A protein surface that mixes hydrocarbon with charge poses a double problem: a binder must cover the nonpolar patches without stranding polar groups away from water. The site considered here, on a DUF3908 family protein from Clostridium, was such a surface, built from helices and adjoining loops. The binder was a nanobody of 113 residues, numbered sequentially along its chain rather than by an antibody scheme.

Target sequence: MEINFEELYNVFKAKSAWDSNYKKEYTLFNGIKKLIDVEAIKAIYPKNLFVEEENLKVIILTDTSICLFELLDSNKLNGFCTSRGSIGSLNIDMDCEYRGNNQLEIKFYDKESIILNGEKDTNEYYRDKMNEKIREIFKELS

Starting nanobody sequence: DVQLVESGGGLVQPGGSLRLSCAASESTVEDYIMAWYRQGPGEQRELVAVIFPDGSTYYADSVKGRFTISRDNAKNMVYLLMSNLRPEDTAVYYCNRIFSNPWGQGTQVTVSS

Predicted structure:
């Protein structure tokens, strides 16, 4: 019942059967499945989950790598995987109030930073789960 | 986390019907993706039906046309109406909020003559 690959896959599969707008996300997850061993996934973060008008960007951690994937409007899977050693620093901004927001910046030596923000990366109903995931990712990478 | 309690299971003959209920401890079913799962003896838990906040629904191929997921937002309830039951529908059935709660105890459905 966590945010994980299998639950995300099931949600997008289910929604694509009803709403063709979710076919894009289902296609993305099928593509990731061809590229990444699902059993090797240590953490997954679906940036822009249920955010209308934003592309879903899927961040995946394995023991050795951090990856980012998205499906472009042309039905093309785009992404990268790089060594965790390419991370120069982690910058966390954590609101310590009850149900407060978290922002994590993952800075790479050689790539643009990845910014995770629980409030911005999903709708109001899943913010707490995204903020939990941000803390999980900080612990996993630090 | 929200408490979800499944009920309505039982022993039924093939071709019979049951309605499963899922009671939420607080006002949550309207705004969340809610689902029914099942786990047969020695099997992995599988997704059976989903209801989205906008009312759209999804069903596994094995139950499509026979099962109906619904909700009553005023009562904080999710239902699974099961019709034309078959022996292979025998399982423990679980209700859950997607991405959310630990699994509850579930409710046993047994389809046997």
């Amino acid at each position: 019942m966590e945010i994980n690959f299998e639950e995300l896959y099931n949600v997008f599969k289910a929604k694509s059967a009803w709403d063709s707008n979710y076919k894009k996300e289902y296609t993305l997850f099928n593509g990731i499945k061809k590229l990444i061993d699902v059993e090797a996934i240590k953490a997954i973060y679906p940036k822009n989950l249920f955010v209308e008008e934003e592309n879903l960007k899927v961040i995946i951690l394995t023991d050795t790598s951090i990856c980012l994937f998205e499906l472009l409007d042309s039905n093309k899977l785009n992404g990268f995987c790089t060594s965790r050693g390419s991370i120069g620093s982690l910058n966390i901004d954590m609101d310590c109030e009850y149900r407060g927001n978290n922002q994590l910046e993952i800075k790479f030596y050689d790539k643009e930073s990845i910014i995770l923000n629980g409030e911005k990366d999903t709708n109001e109903y899943y913010r707490d789960k995204m903020n939990e995931k941000i803390r999980e990712i900080f612990k996993e990478l630090s | 986390d929200v408490q979800l309690v499944e009920s309505g299971g039982g022993l039924v003959q093939p071709g019979g019907s049951l309605r499963l209920s899922c009671a939420a401890s607080e006002s949550t079913v309207e705004d969340y993706i809610m689902a029914w799962y099942r786990q047969g003896p020695g099997e992995q838990r599988e997704l059976v039906a989903v209801i989205f906040p906008d009312g759209s629904t999804y069903y596994a191929d094995s139950v499509k046309g026979r099962f109906t997921i619904s909700r009553d937002n005023a009562k904080n309830m999710v239902y699974l109406l099961m019709s034309n039951l078959r022996p292979e529908d025998t399982a423990v059935y679980y209700c859950n909020r997607i991405f959310s709660n630990p699994w509850g105890q579930g409710t046993q459905v047994t389809v046997s003559s």

All structures and binding effects described here, however plausible, were computed rather than measured. Each candidate was made from the baseline, the best design up to that point, and compared with it. Substitutions always refer to the nanobody.

## Candidate 1: F99L

Phe99, in CDR3, lay against the target's Ile3, Glu7, Leu8, Phe50 and Tyr126. In the prediction, the F99L mutant looked like a step backward. No reliable binding arrangement emerged for it. Leucine is hydrophobic but smaller and not flat, so it probably filled this largely nonpolar pocket less well. Phe99 was retained.

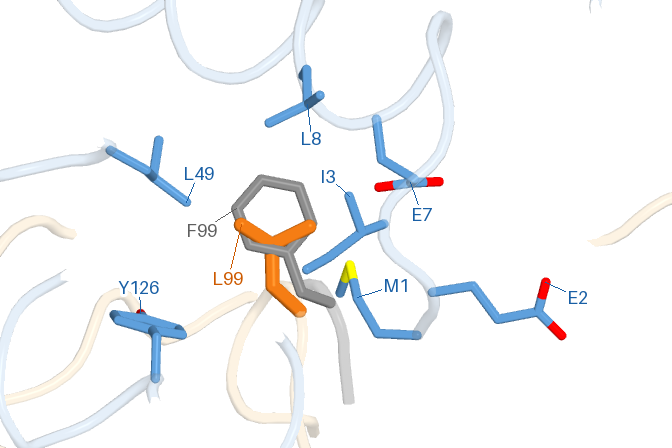
F99L near the target's Ile3, Glu7, Leu8 and Tyr126, with the old side chain gray, the new one orange and target residues blue. Only one of the repeated predictions is pictured each time, with dashes for its possible hydrogen bonds; a bond that most other predictions lack is treated as absent in the text.

## Candidate 2: I33F and N96M

Ile33, in CDR1, touched the target's Phe50 and made a backbone hydrogen bond to Tyr126, while Asn96, in CDR3, rested on the target's Met1. When I33F and N96M were made together, the computed outcome was a steep decline in binding. The complex could not be modelled with confidence. Either larger side chain might have crowded the interface, but their effects could not be separated, and both were dropped.

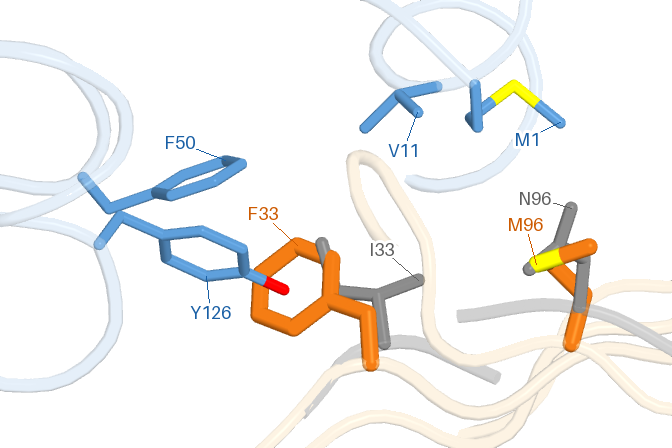
I33F and N96M with the target's Met1, Val11, Phe50 and Tyr126.

## Candidate 3: S100V

Ser100, in CDR3, shared a backbone-to-backbone hydrogen bond with the target's Met1. The S100V mutant was classified as enhancing predicted affinity. Val100 packed against the target's Tyr126, the backbone bond to Met1 passed to the nanobody's Asn101, and framework Tyr37 also reached Met1. A nonpolar side chain presumably suited the tyrosine ring better than a hydroxyl did. This design became the baseline.

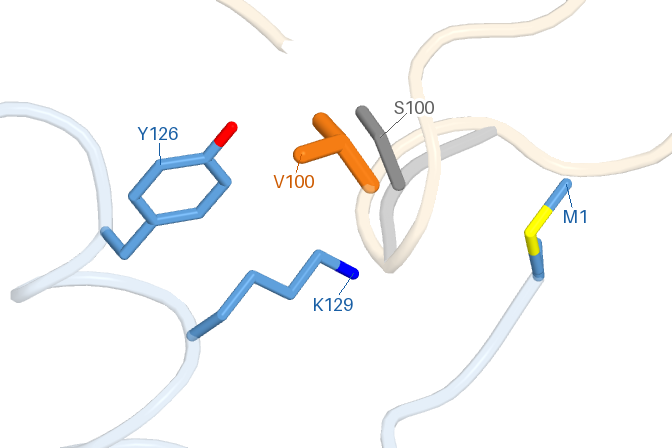
S100V with the target's Met1, Tyr126 and Lys129.

## Candidate 4: D54E

Asp54, in CDR2, formed a salt bridge with the target's Lys15. The D54E variant was expected to keep roughly the affinity of the baseline. The longer glutamate preserved the bridge, although the nanobody's Ser56 lost its hydrogen bond to the same lysine. A flexible lysine could apparently pair with either acid, and Asp54 stayed.

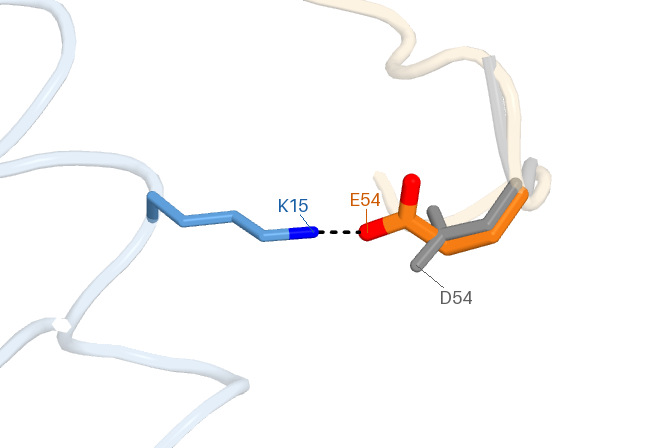
D54E beside the target's Lys15.

## Candidate 5: Y32L

Tyr32, in CDR1, packed against the target's Tyr125 and Tyr126 and hydrogen-bonded to the backbone of Tyr125. The Y32L mutant looked like a large setback for predicted binding, and its placement on the target was uncertain. Leucine offers neither an aromatic ring nor a hydroxyl, and either loss may have mattered. Tyr32 was kept.

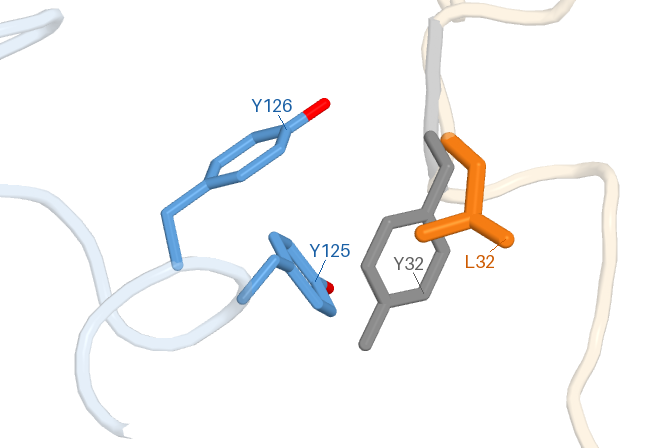
Y32L, laid onto the earlier design's pose, with the target's Tyr125 and Tyr126.

## Candidate 6: F99H

In the baseline, Phe99 contacted the target's Val11 as well as Ile3, Glu7, Leu8, Phe50 and Tyr126. The computed outcome of F99H was a sharp decline in binding, with no dependable model of the complex. Histidine keeps a flat ring, but a smaller one, whose nitrogens are costly to bury without partners. Aromatic character alone seemed insufficient, and the substitution was discarded.

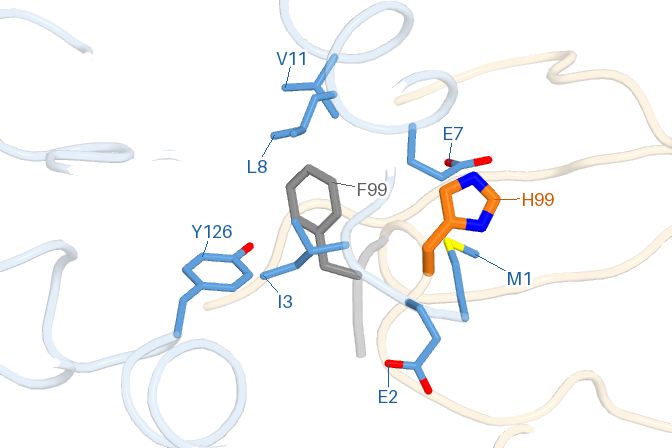
F99H, laid onto the earlier design's pose, near the target's Ile3, Leu8, Val11 and Tyr126.

## Candidate 7: I98V

Ile98, in CDR3, touched both Met1 and Val11 of the target. The prediction classed I98V as affinity-reducing. Valine, shorter by one carbon, still met Val11 but no longer reached Met1. That lost packing was the likely cost, and isoleucine remained.

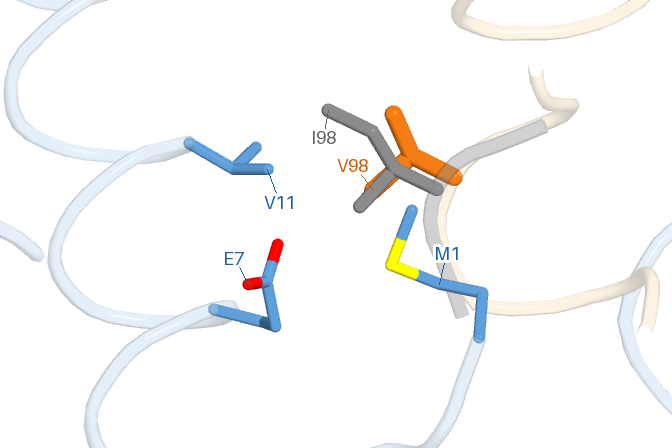
I98V with the target's Met1, Glu7 and Val11.

## Candidate 8: D31T

Asp31, in CDR1, lay against the target's Tyr125 and hydrogen-bonded to it. The D31T variant was predicted to lose a great deal of affinity, and no convincing bound structure was obtained. Threonine can form hydrogen bonds, but it branches close to the backbone and may have been unable to present its hydroxyl to the tyrosine. The baseline stood.

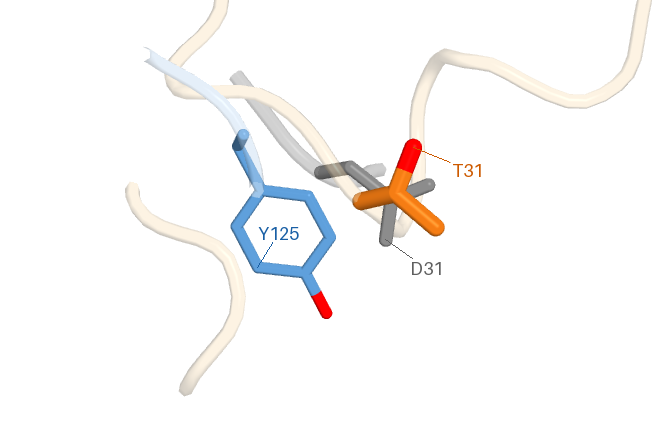
D31T beside the target's Tyr125.

## Candidate 9: P102F

Pro102, in CDR3, only grazed the target's Met1. The P102F mutant looked like a long step backward in modelled binding, with its position on the target unresolved. So marginal a contact did not explain the result. Proline restricts the backbone and may have held the loop in shape, or the phenyl ring may have lacked room. Pro102 was retained.

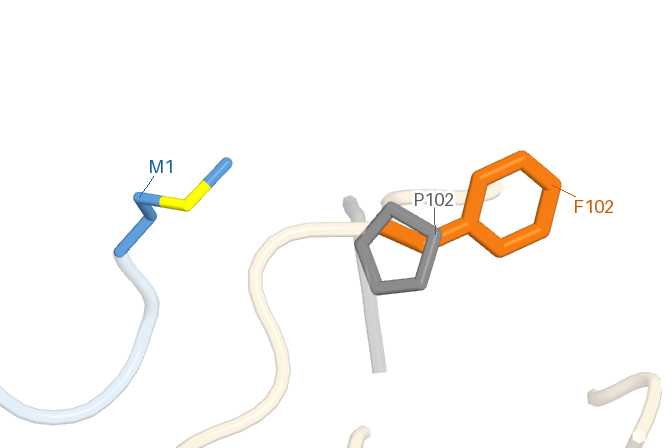
P102F near the target's Met1.

## Candidate 10: N101D

Asn101, in CDR3, carried the backbone hydrogen bond to the target's Met1. With the substitution N101D, the predicted outcome for binding was an improvement. Yet Asp101 made no persistent contact with the target in this model, so the contacts left the gain unexplained. An effect of the added negative charge was possible but unproven. The new baseline carried Val100 and Asp101.

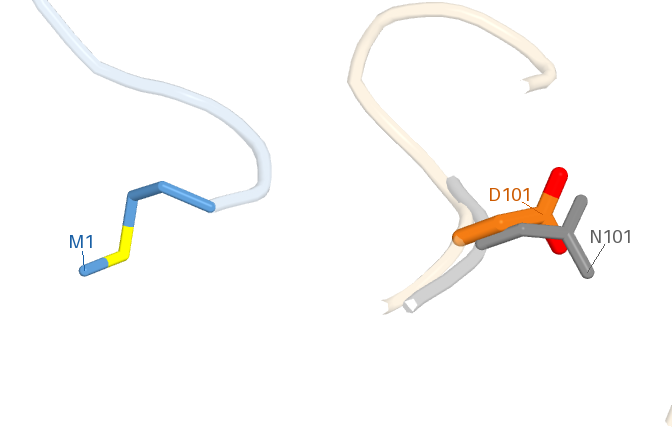
N101D near the target's Met1.

## Candidate 11: F52T

Phe52, in CDR2, covered the target's Ala14, Lys15 and Tyr22. F52T was classified as strongly reducing predicted affinity, and it gave no trustworthy complex. A phenyl ring can lie across an alanine methyl and the hydrocarbon stem of a lysine, whereas the small, polar threonine probably left them exposed. The substitution was rejected.

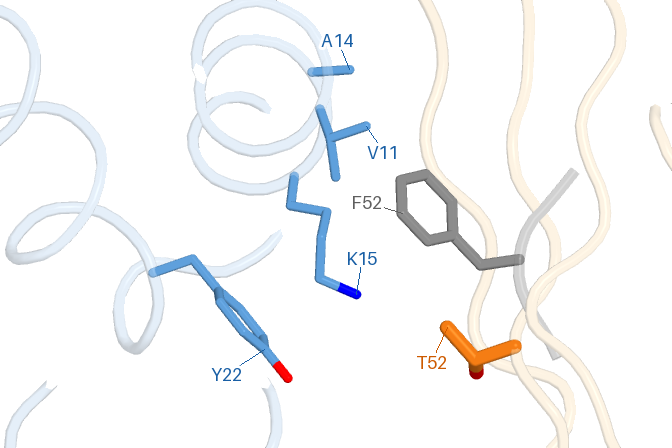
F52T with the target's Val11, Ala14, Lys15 and Tyr22.

## Candidate 12: D31N and S56I

Asp31 still packed on and hydrogen-bonded to the target's Tyr125, and Ser56, in CDR2, touched the target's Trp18. The variant combining D31N and S56I was predicted to gain affinity. Asn31, similar in shape to aspartate, preserved both interactions with Tyr125, while Ile56 packed against Lys15 as well as Trp18. Added nonpolar contact was a plausible cause, but neither substitution was tested alone, so neither could be credited. Both entered the baseline.

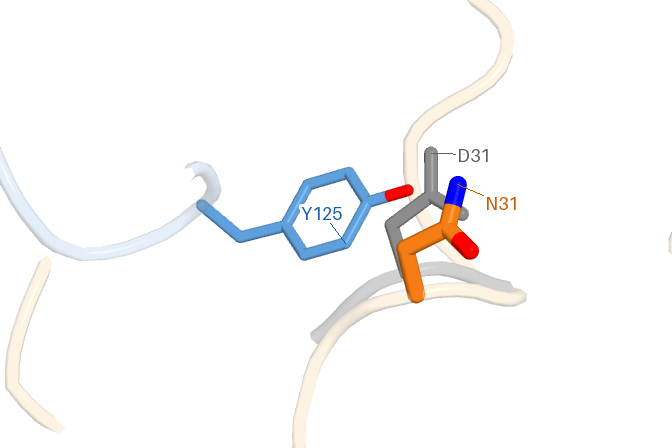
D31N beside the target's Tyr125.

## Candidate 13: V100L

Val100 packed on the target's Tyr126 and made a backbone hydrogen bond to Lys129. For predicted binding, the V100L mutant looked like a draw. Leu100 packed against both residues, but the bond to Lys129 was gone, as was the one from the nanobody's Tyr32 to the Tyr125 backbone. Extra packing may have offset the lost bonds. Valine stayed.

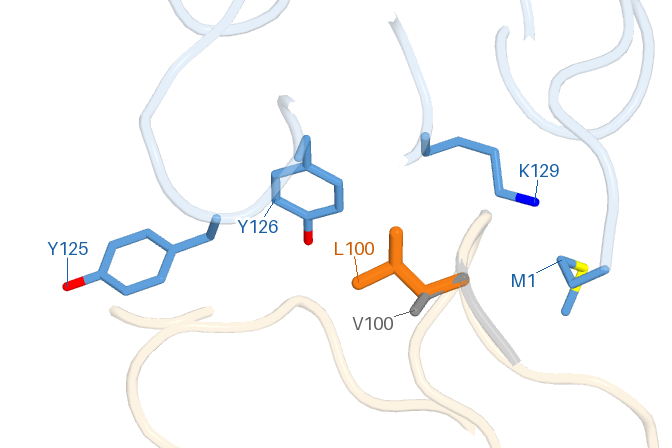
V100L with the target's Met1, Tyr125, Tyr126 and Lys129.

## Candidate 14: F99K

Phe99 remained among the target's Ile3, Glu7, Leu8, Val11, Phe50 and Tyr126. The computed outcome of F99K was a severe decline in binding, and no credible docking was found. Although Glu7 offered a possible counter-charge, lysine would have brought a charged, flexible chain into mostly nonpolar surroundings. Together with leucine and histidine, it suggested a need for a large hydrophobic ring. Phe99 was kept.

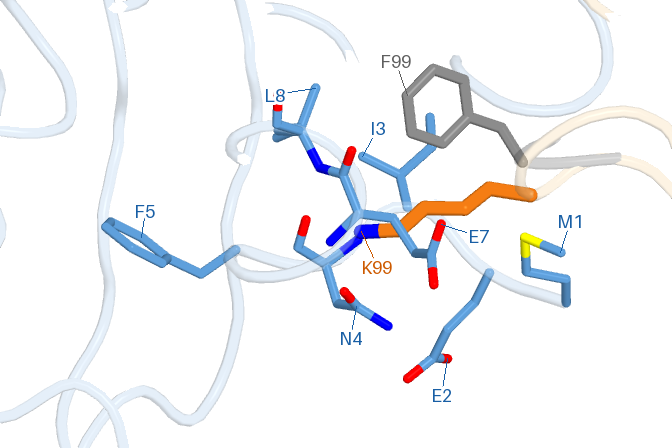
F99K, laid onto the earlier design's pose, near the target's Ile3, Glu7 and Leu8.

## Candidate 15: F52W

Phe52 still rested on the target's Ala14, Lys15 and Tyr22. The F52W mutant fell into the affinity-reducing class in the prediction. Tryptophan kept these contacts and added a hydrogen bond to Tyr22, but framework Leu47 lost touch with the target's Asn10. The bulkier ring may have shifted the nanobody, so that a new bond brought no net benefit. Phenylalanine, between threonine and tryptophan in size, was retained.

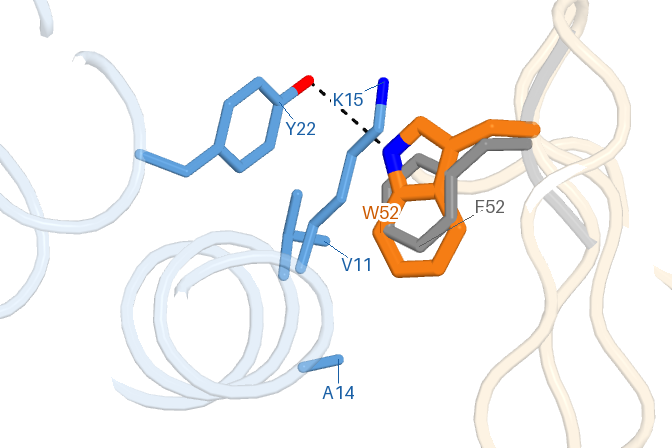
F52W with the target's Val11, Ala14, Lys15 and Tyr22.

## Candidate 16: Y32V

Tyr32 lay against the target's Tyr125 and Tyr126, with its hydrogen bond to the Tyr125 backbone. The Y32V variant was expected to lose much affinity. Val32 touched only Tyr125. Elsewhere, the backbone of the nanobody's Thr57 gained a hydrogen bond to Trp18, but Tyr37, Leu47 and Phe52 lost their packing on the target's Glu7, Asn10 and Tyr22, respectively. As with leucine, an aliphatic side chain seemed unable to replace a tyrosine that helped seat the whole nanobody. The baseline was unchanged.

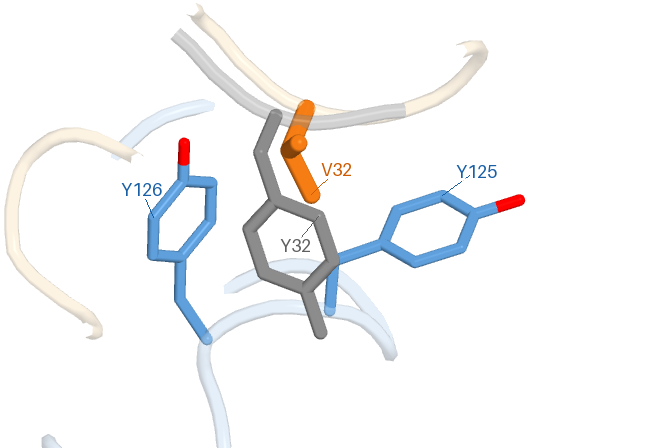
Y32V with the target's Tyr125 and Tyr126.

## The final design

The best design overall was candidate 12, carrying D31N, S56I, S100V and N101D. It was predicted to bind far better than the starting nanobody, and its interface was modelled with confidence. In that model, Asp101 did form a backbone hydrogen bond with the target's Met1.

Final nanobody sequence: DVQLVESGGGLVQPGGSLRLSCAASESTVENYIMAWYRQGPGEQRELVAVIFPDGITYYADSVKGRFTISRDNAKNMVYLLMSNLRPEDTAVYYCNRIFVDPWGQGTQVTVSS

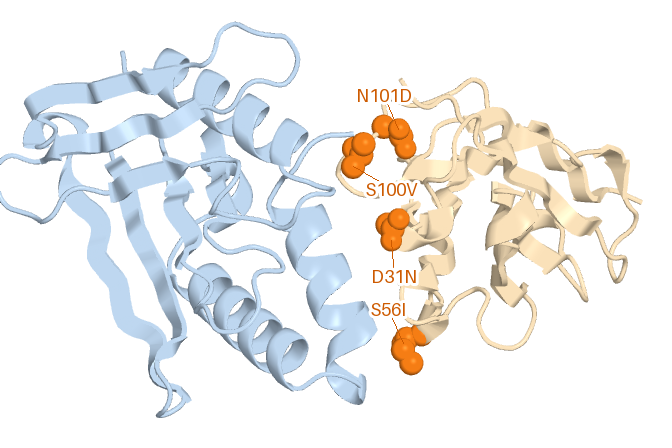
The whole final complex, with the target pale blue, the nanobody pale orange and the side chains that differ from the start as orange spheres.

## What the target asked of a binder

The predictions favored three aromatic anchors on the nanobody: Phe99 in the pocket around the target's Ile3, Leu8 and Phe50, Tyr32 against Tyr125 and Tyr126, and Phe52 across Ala14, Lys15 and Tyr22. Around them, they favored isoleucine at 98, valine or leucine at 100, proline at 102 and aspartate at 101, while either acid served at 54 opposite the target's Lys15. Asn31 and Ile56 were favored as a pair.

The predictions argued against shrinking any anchor, placing a polar or charged side chain at 99, enlarging 52 to tryptophan, putting threonine at 31, or combining Phe33 with Met96. Overall, they favored closely fitted nonpolar side chains, supported by hydrogen bonds to the target's Met1, Tyr125 and Tyr126.